The target is an ASCH domain-containing protein from Rothia.

Target sequence: MPLAEYGTPGPLRDALVAAILSGKKTATTSLVADYEKYGDTLPAVGERETVIDSQNQPVCITETVEVSICPAREVTDAFAQAEGEGYTNYEEWWQAHRNFWEGQEPATAEATLTEDVLVVCQRFKVVRRLLQK

Starting binder sequence: SEQERIIREFAPDLIRALREALRRARREGSPLAAEIEALIRETEANRQASTEKRRRARRLLHAFGVPAPFRSYLR

Every structure and change in binding described here is a computed prediction, not a measurement.

## Mutant 1: T51→S

Binder residue T51, in helix 3, packs against P9 in a target loop. Serine keeps its hydroxyl but lacks its methyl group. The mutant ranks about level with the starting design, which remains the baseline. S51 still lies against P9, so the methyl appears dispensable.

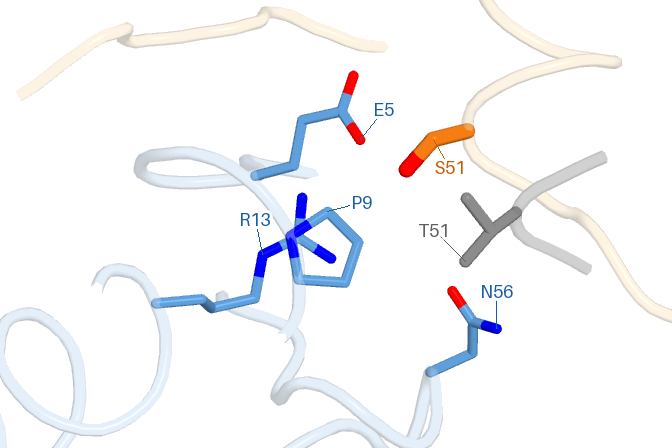
T51→S near target E5, P9, R13 and N56, with the old side chain in gray, the new one in orange and target residues in blue. In every panel, a dashed line is a polar contact in that particular model; the text follows the consensus of the predictions, so the two can differ.

## Mutant 2: S50→Q

The binder's S50, in the loop just before helix 3, only grazes target N56. Glutamine is also polar, but longer. This mutant ranks far worse and is discarded. No reliable bound arrangement is predicted, so its contacts cannot be read. A serine in this setting can cap the start of a helix, and the damage may lie in the binder's local shape.

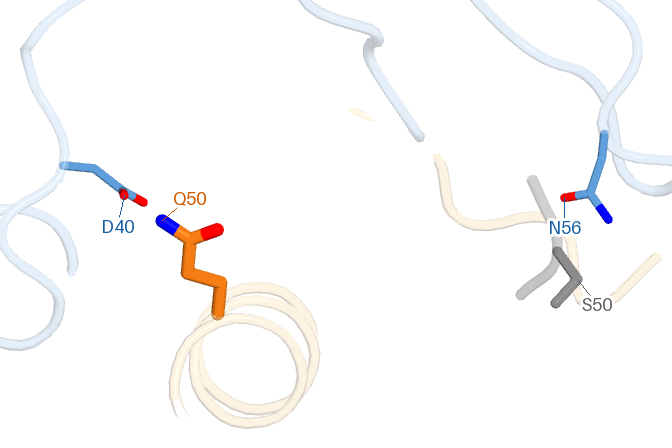
S50→Q laid onto the earlier design's pose, with target D40 and N56.

## Mutant 3: R75→H

The binder's terminal R75 forms a salt bridge with target E85, rests against F100 and hydrogen-bonds through its backbone to K25. With histidine here the ranking is essentially unchanged, and arginine stays.

H75 keeps the contacts with target K25 and F100, hydrogen-bonds to E85 and H97, and adds backbone bonds to T28 and T29. These may offset the lost salt bridge, suggesting that this site accepts more than one polar solution.

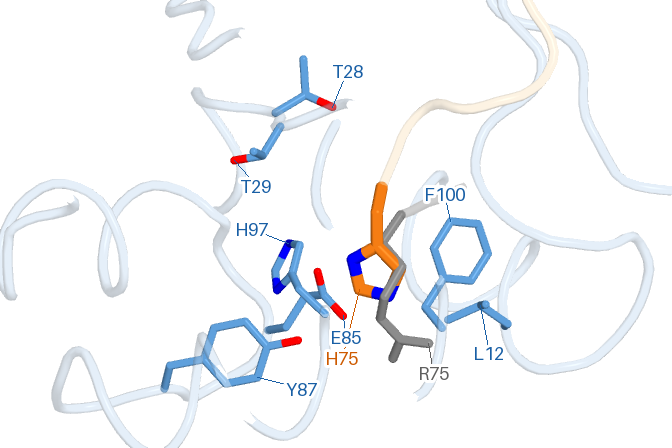
R75→H among target T28, T29, E85, H97 and F100.

## Mutant 4: L74→Q

The neighboring binder residue, L74, packs against target F100 and Q104. Glutamine puts an amide in place of its hydrocarbon tip. The mutant ranks worse, so the baseline keeps leucine.

Q74 leaves those partners and hydrogen-bonds to target Y6, E49 and the backbone of G7, while binder Y73 loses its backbone bond to target E5. The new bonds probably fail to repay the loss of nonpolar packing on F100 and the disturbed strand pairing.

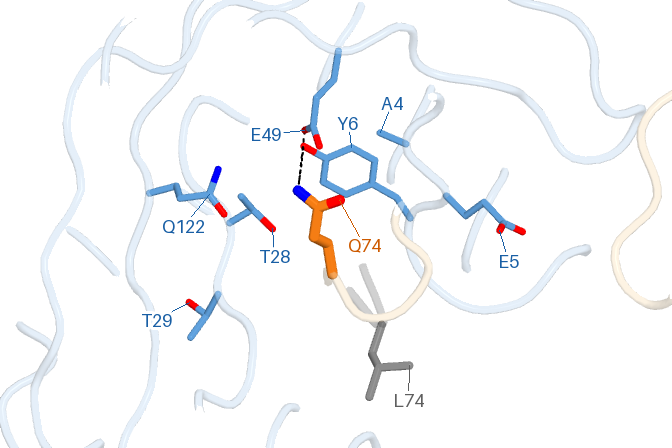
L74→Q with target E5, Y6, T28 and E49.

## Mutant 5: I7→L

In binder helix 1, I7 lies against the ring of target P58. Its isomer leucine makes no appreciable difference to the ranking and is not adopted. L7 covers the same proline, which suggests that hydrophobic bulk matters more here than where the side chain branches.

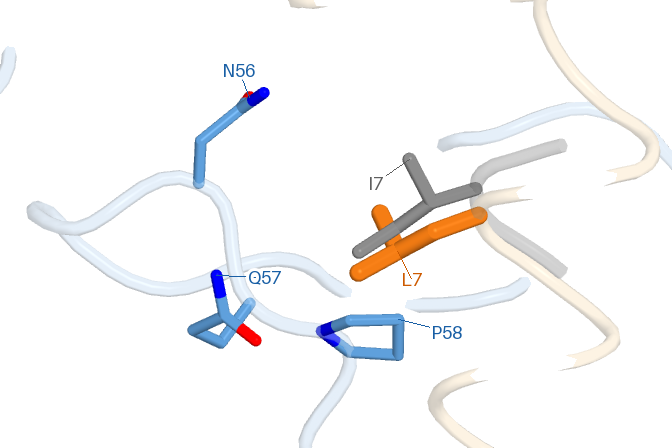
I7→L beside target N56, Q57 and P58.

## Mutant 6: I6→M

Binder I6, also in helix 1, packs against target T50 and P58. Methionine offers a longer, unbranched side chain. The result ranks worse, and isoleucine is retained.

M6 keeps both partners and reaches target L130 as well, but the salt bridge between binder E2 and target R128 disappears. The extra length may nudge the helix, and a flexible side chain costs more to hold still. An added contact is not necessarily a gain.

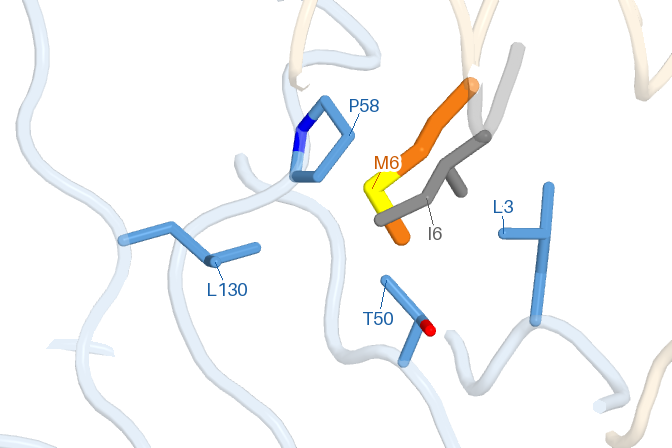
I6→M with target L3, T50, P58 and L130.

## Mutant 7: E2→M

The binder's E2 makes that salt bridge with target R128 and also touches L130. Methionine removes the charge, yet the mutant ranks much like the baseline, which stands. M2 packs against both target residues. Exposed salt bridges often contribute little because water competes for the charges, so nonpolar contact may be a fair exchange.

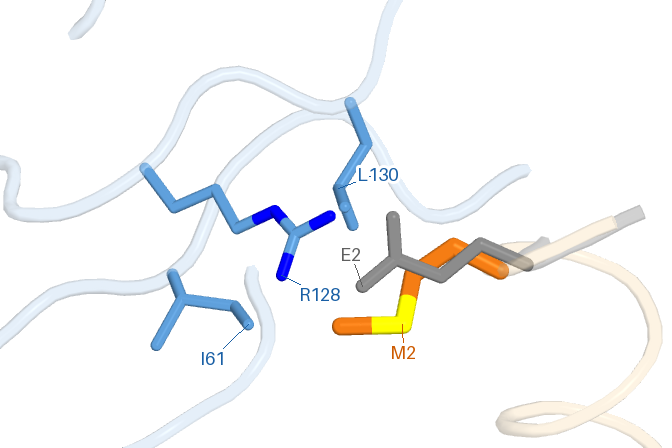
E2→M near target I61, R128 and L130.

## Mutant 8: F10→V

F10, further along binder helix 1, packs against L3 on a target strand. Replacing its ring with the small side chain of valine gives a mutant that ranks worse and is dropped. V10 still touches target L3, but presumably covers less of it. Valine is also a poorer helix former, which could add to the cost.

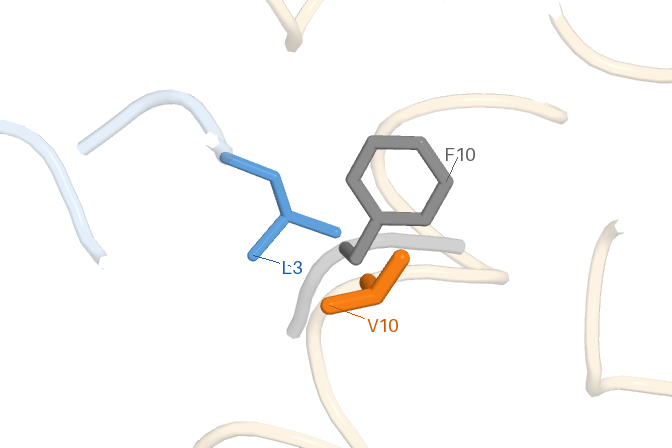
F10→V next to target L3.

## Mutant 9: P69→E

P69 sits in the loop leading into the binder's strand, and its backbone hydrogen-bonds to that of target L3. The glutamate mutant ranks far worse, leaving the baseline as it was.

The prediction yields no trustworthy complex. Glutamate has the same backbone carbonyl as proline, so the likely loss is rigidity: the ring may hold the strand ready to pair with the target. An added negative charge may also suit the acidic surface nearby poorly.

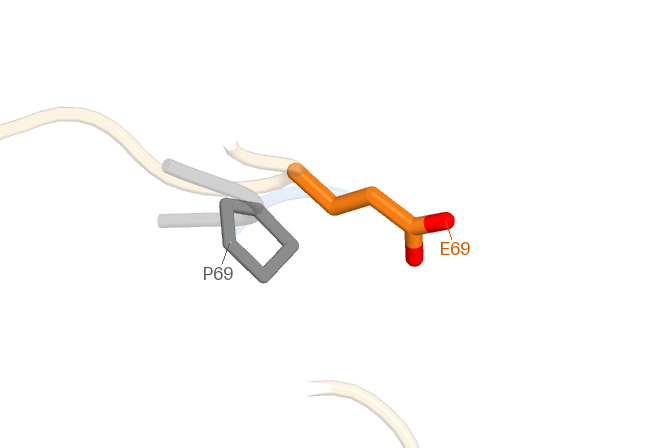
P69→E, with no target residue close enough to be drawn.

## Mutant 10: A49→I

Binder A49, in the loop before helix 3, makes only glancing contact with target N56. Isoleucine adds a branched hydrophobic group. This mutant ranks better and becomes the baseline.

I49 also scarcely reaches target N56, so direct contacts do not explain the gain. The bulkier residue may steady the loop.

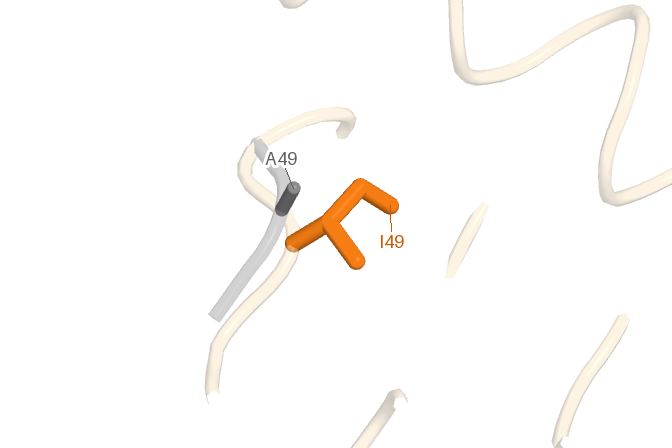
A49→I, with no target residue near enough to appear.

## Mutant 11: Y73→H

In the model of the new baseline, Y73 on the binder's strand only brushes target E5, S30 and Y35, although in the starting design it packs among A4, Y6, T28, E49 and Q122. Histidine supplies a smaller polar ring. The two rank about equally, and tyrosine is kept.

H73 packs against target D34, Y35 and Y38, and hydrogen-bonds to D40 and, through its backbone, to S30. A ring that can donate a hydrogen bond seems sufficient, though the placement of this residue is uncertain.

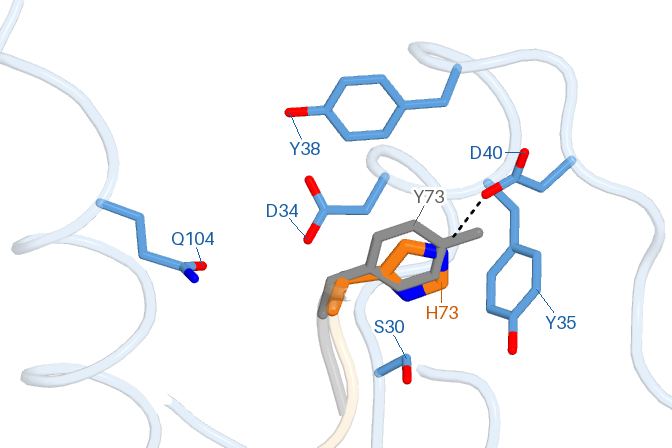
Y73→H with target S30, D34, Y35, Y38 and D40.

## Mutant 12: I6→V

Binder I6 now contacts target T50, P58 and L130. Valine shortens it by one carbon. The ranking holds steady, and the baseline keeps isoleucine. V6 gives up target L130 but retains T50 and P58. Taken with the methionine mutant, this suggests that a compact, branched side chain suits the position and that reaching L130 from here matters little.

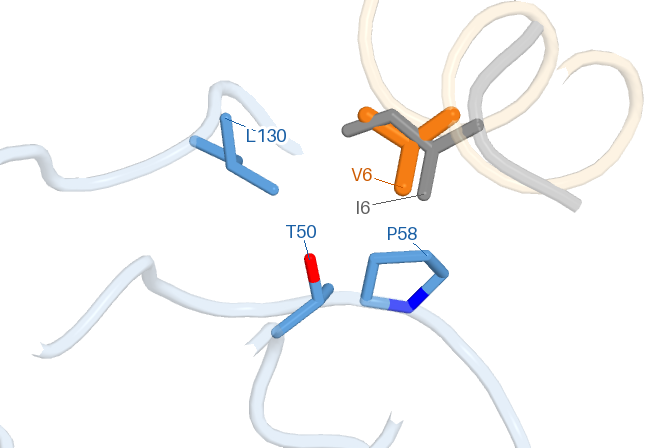
I6→V beside target T50, P58 and L130.

## Mutant 13: Q3→R

Q3, in binder helix 1, packs against target P58 and hydrogen-bonds to its backbone. Arginine is longer and positively charged. The mutant ranks better, and R3 joins I49 in the baseline.

R3 preserves both interactions with target P58, adds a hydrogen bond to the backbone of L130, and packs against V59, L131 and Q132. Its reach and multiple donors probably let it bridge the P58 loop and the target's C-terminal segment. No salt bridge is involved.

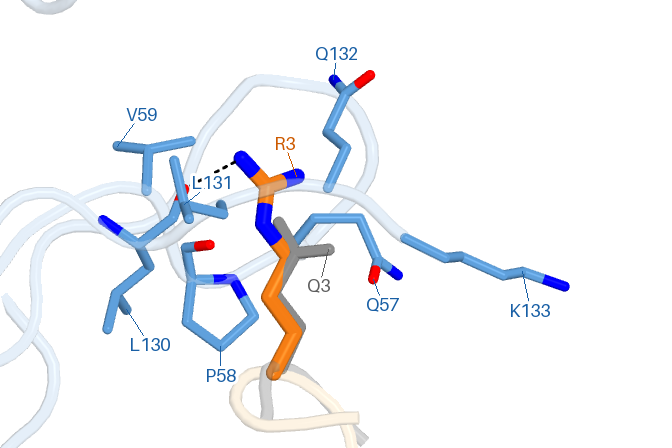
Q3→R with target P58, V59, L130, L131 and Q132.

## Mutant 14: S72→I

S72, on the binder's strand, lies against target E5. Isoleucine generally favors strands and is larger and nonpolar. Here it ranks worse and is rejected.

I72 still touches target E5, but neighboring binder R71 loses its packing against target Y35 and E49. The added bulk may displace the strand. Isoleucine also cannot hydrogen-bond to the glutamate, as serine does in the starting design.

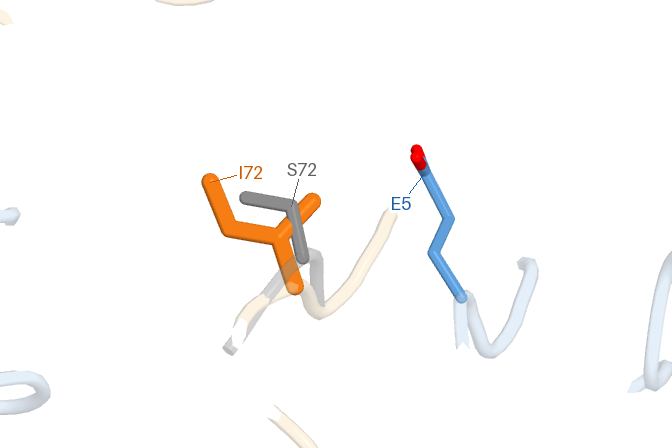
S72→I against target E5.

## Mutant 15: R54→Y

R54, in binder helix 3, forms a salt bridge with target E5 and a hydrogen bond with N56, but lies close to the like charge of target R13. Tyrosine replaces it with a neutral ring. The substitution ranks worse, so arginine remains.

Y54 only packs against target E5. The salt bridge and the bond to N56 are gone, as is a bond from binder T51 to N56. This polar network appears to be worth more than relief from the repulsion.

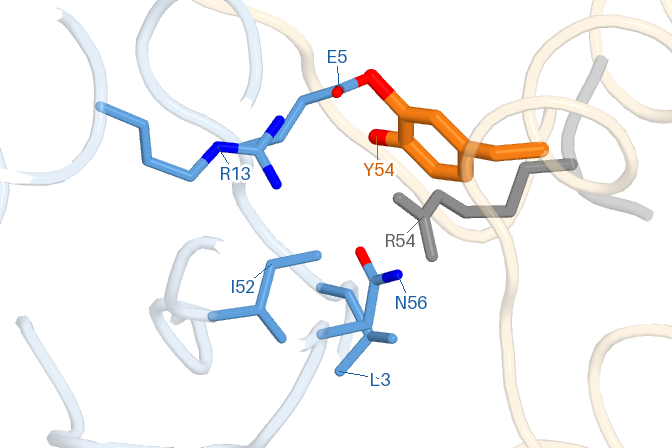
R54→Y with target E5, R13, I52 and N56.

## Mutant 16: Y73→F

In the current baseline, binder Y73 packs against target D34, Y35 and Y38 and hydrogen-bonds to D40. Phenylalanine removes just the hydroxyl. This mutant ranks worse and is not carried forward.

F73 keeps the packing but meets target D40 without a hydrogen bond, and binder R3 loses its bond to target L130. Since histidine is tolerated and also bonds to D40, a polar group on the ring is the likely requirement.

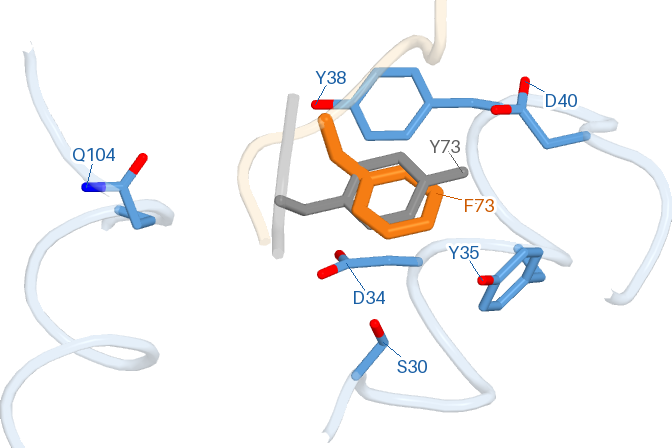
Y73→F among target D34, Y35, Y38 and D40.

## Mutant 17: S50→L

Binder S50 still has only marginal contact with target N56. With hydrophobic leucine in its place, the design ranks far worse, and serine stays.

L50 hardly touches the target either, but contacts shift elsewhere, and binder R58 loses its salt bridge to target D40. Both a polar and a nonpolar replacement are costly, pointing to a structural role for the small serine, perhaps in capping and positioning helix 3.

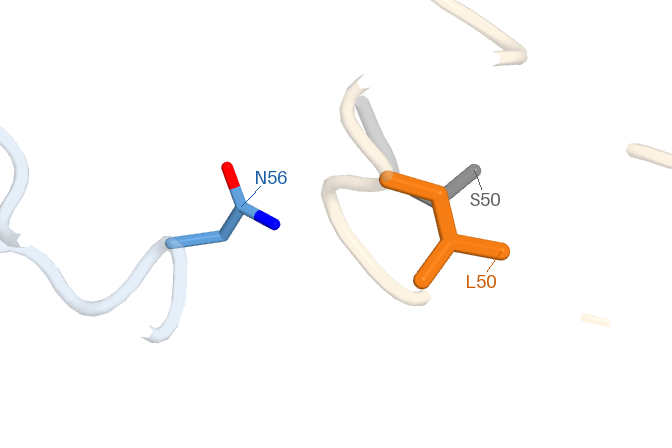
S50→L near target N56.

## Mutant 18: K53→R

K53, in binder helix 3, has no consistent contact with the target. Arginine keeps its positive charge. The mutant ranks better and becomes the baseline.

R53 makes no lasting target contact either. Elsewhere, binder I49 gains packing against target L3 and N56, and binder I6 against target T50, while a few contacts lapse, including that of binder R3 with target V59. The effect seems indirect, and the contacts leave its cause unclear.

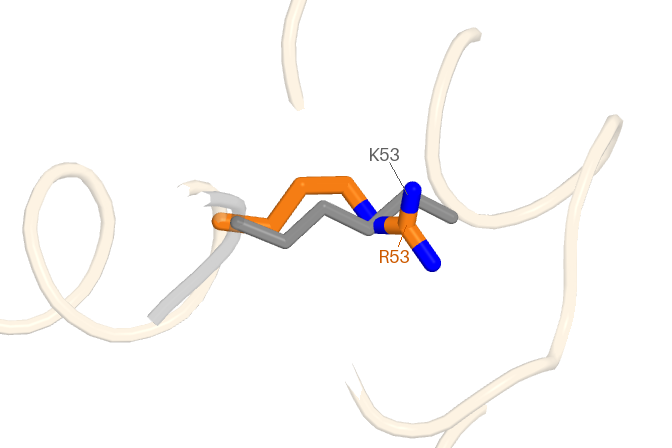
K53→R, with no target residue within drawing range.

## The final design

The best design carries Q3→R, A49→I and K53→R. It ranks far better than the starting binder, and its interface is predicted with confidence.

Final binder sequence: SERERIIREFAPDLIRALREALRRARREGSPLAAEIEALIRETEANRQISTERRRRARRLLHAFGVPAPFRSYLR

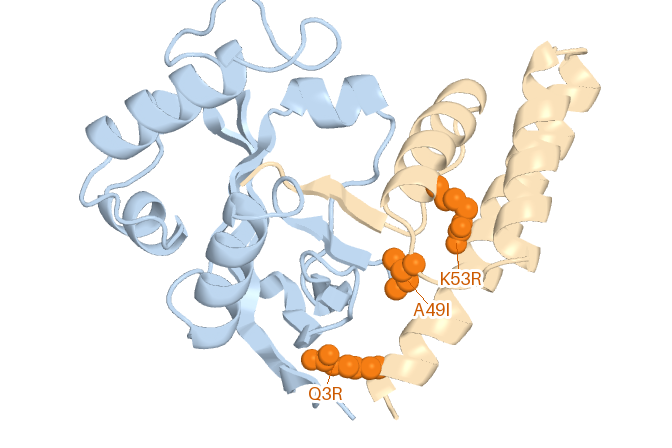
The whole final complex, with the target in pale blue, the binder in pale orange and the side chains that differ from the start as orange spheres.

## What the target wants

The predictions favor a binder strand that pairs with the target's exposed N-terminal strand, with the backbones of binder P69, R71 and Y73 bonding to target L3, E5 and G7. Proline is preferred at binder position 69, a small polar residue at 72, and a hydrogen-bonding ring at 73, although that ring's partners vary between models. Binder L74 supplies nonpolar packing against target F100, while position 75 accepts arginine or histidine.

The target's acidic groups are met by arginines: binder R54 pairs with target E5, R58 with D40, and R71 with E47 and E49. Of these, only R54 is tested by substitution.

On helix 1, the predictions favor a large hydrophobic residue at binder position 10 over target L3, branched aliphatic residues at 6 and 7 against target P58, and arginine at 3 to bond with the target backbone at P58 and L130. Binder positions 2 and 51 tolerate the changes tried. Isoleucine at 49 and arginine at 53 are favored for less evident reasons.

The changes to avoid in the binder are enlarging S50 or S72, shrinking F10, lengthening I6, giving up the ring of P69, making L74 polar, and removing the charge of R54 or the hydrogen-bonding ability of Y73. Predicted binding depends on residues that appear to shape the binder as well as on those that touch the target.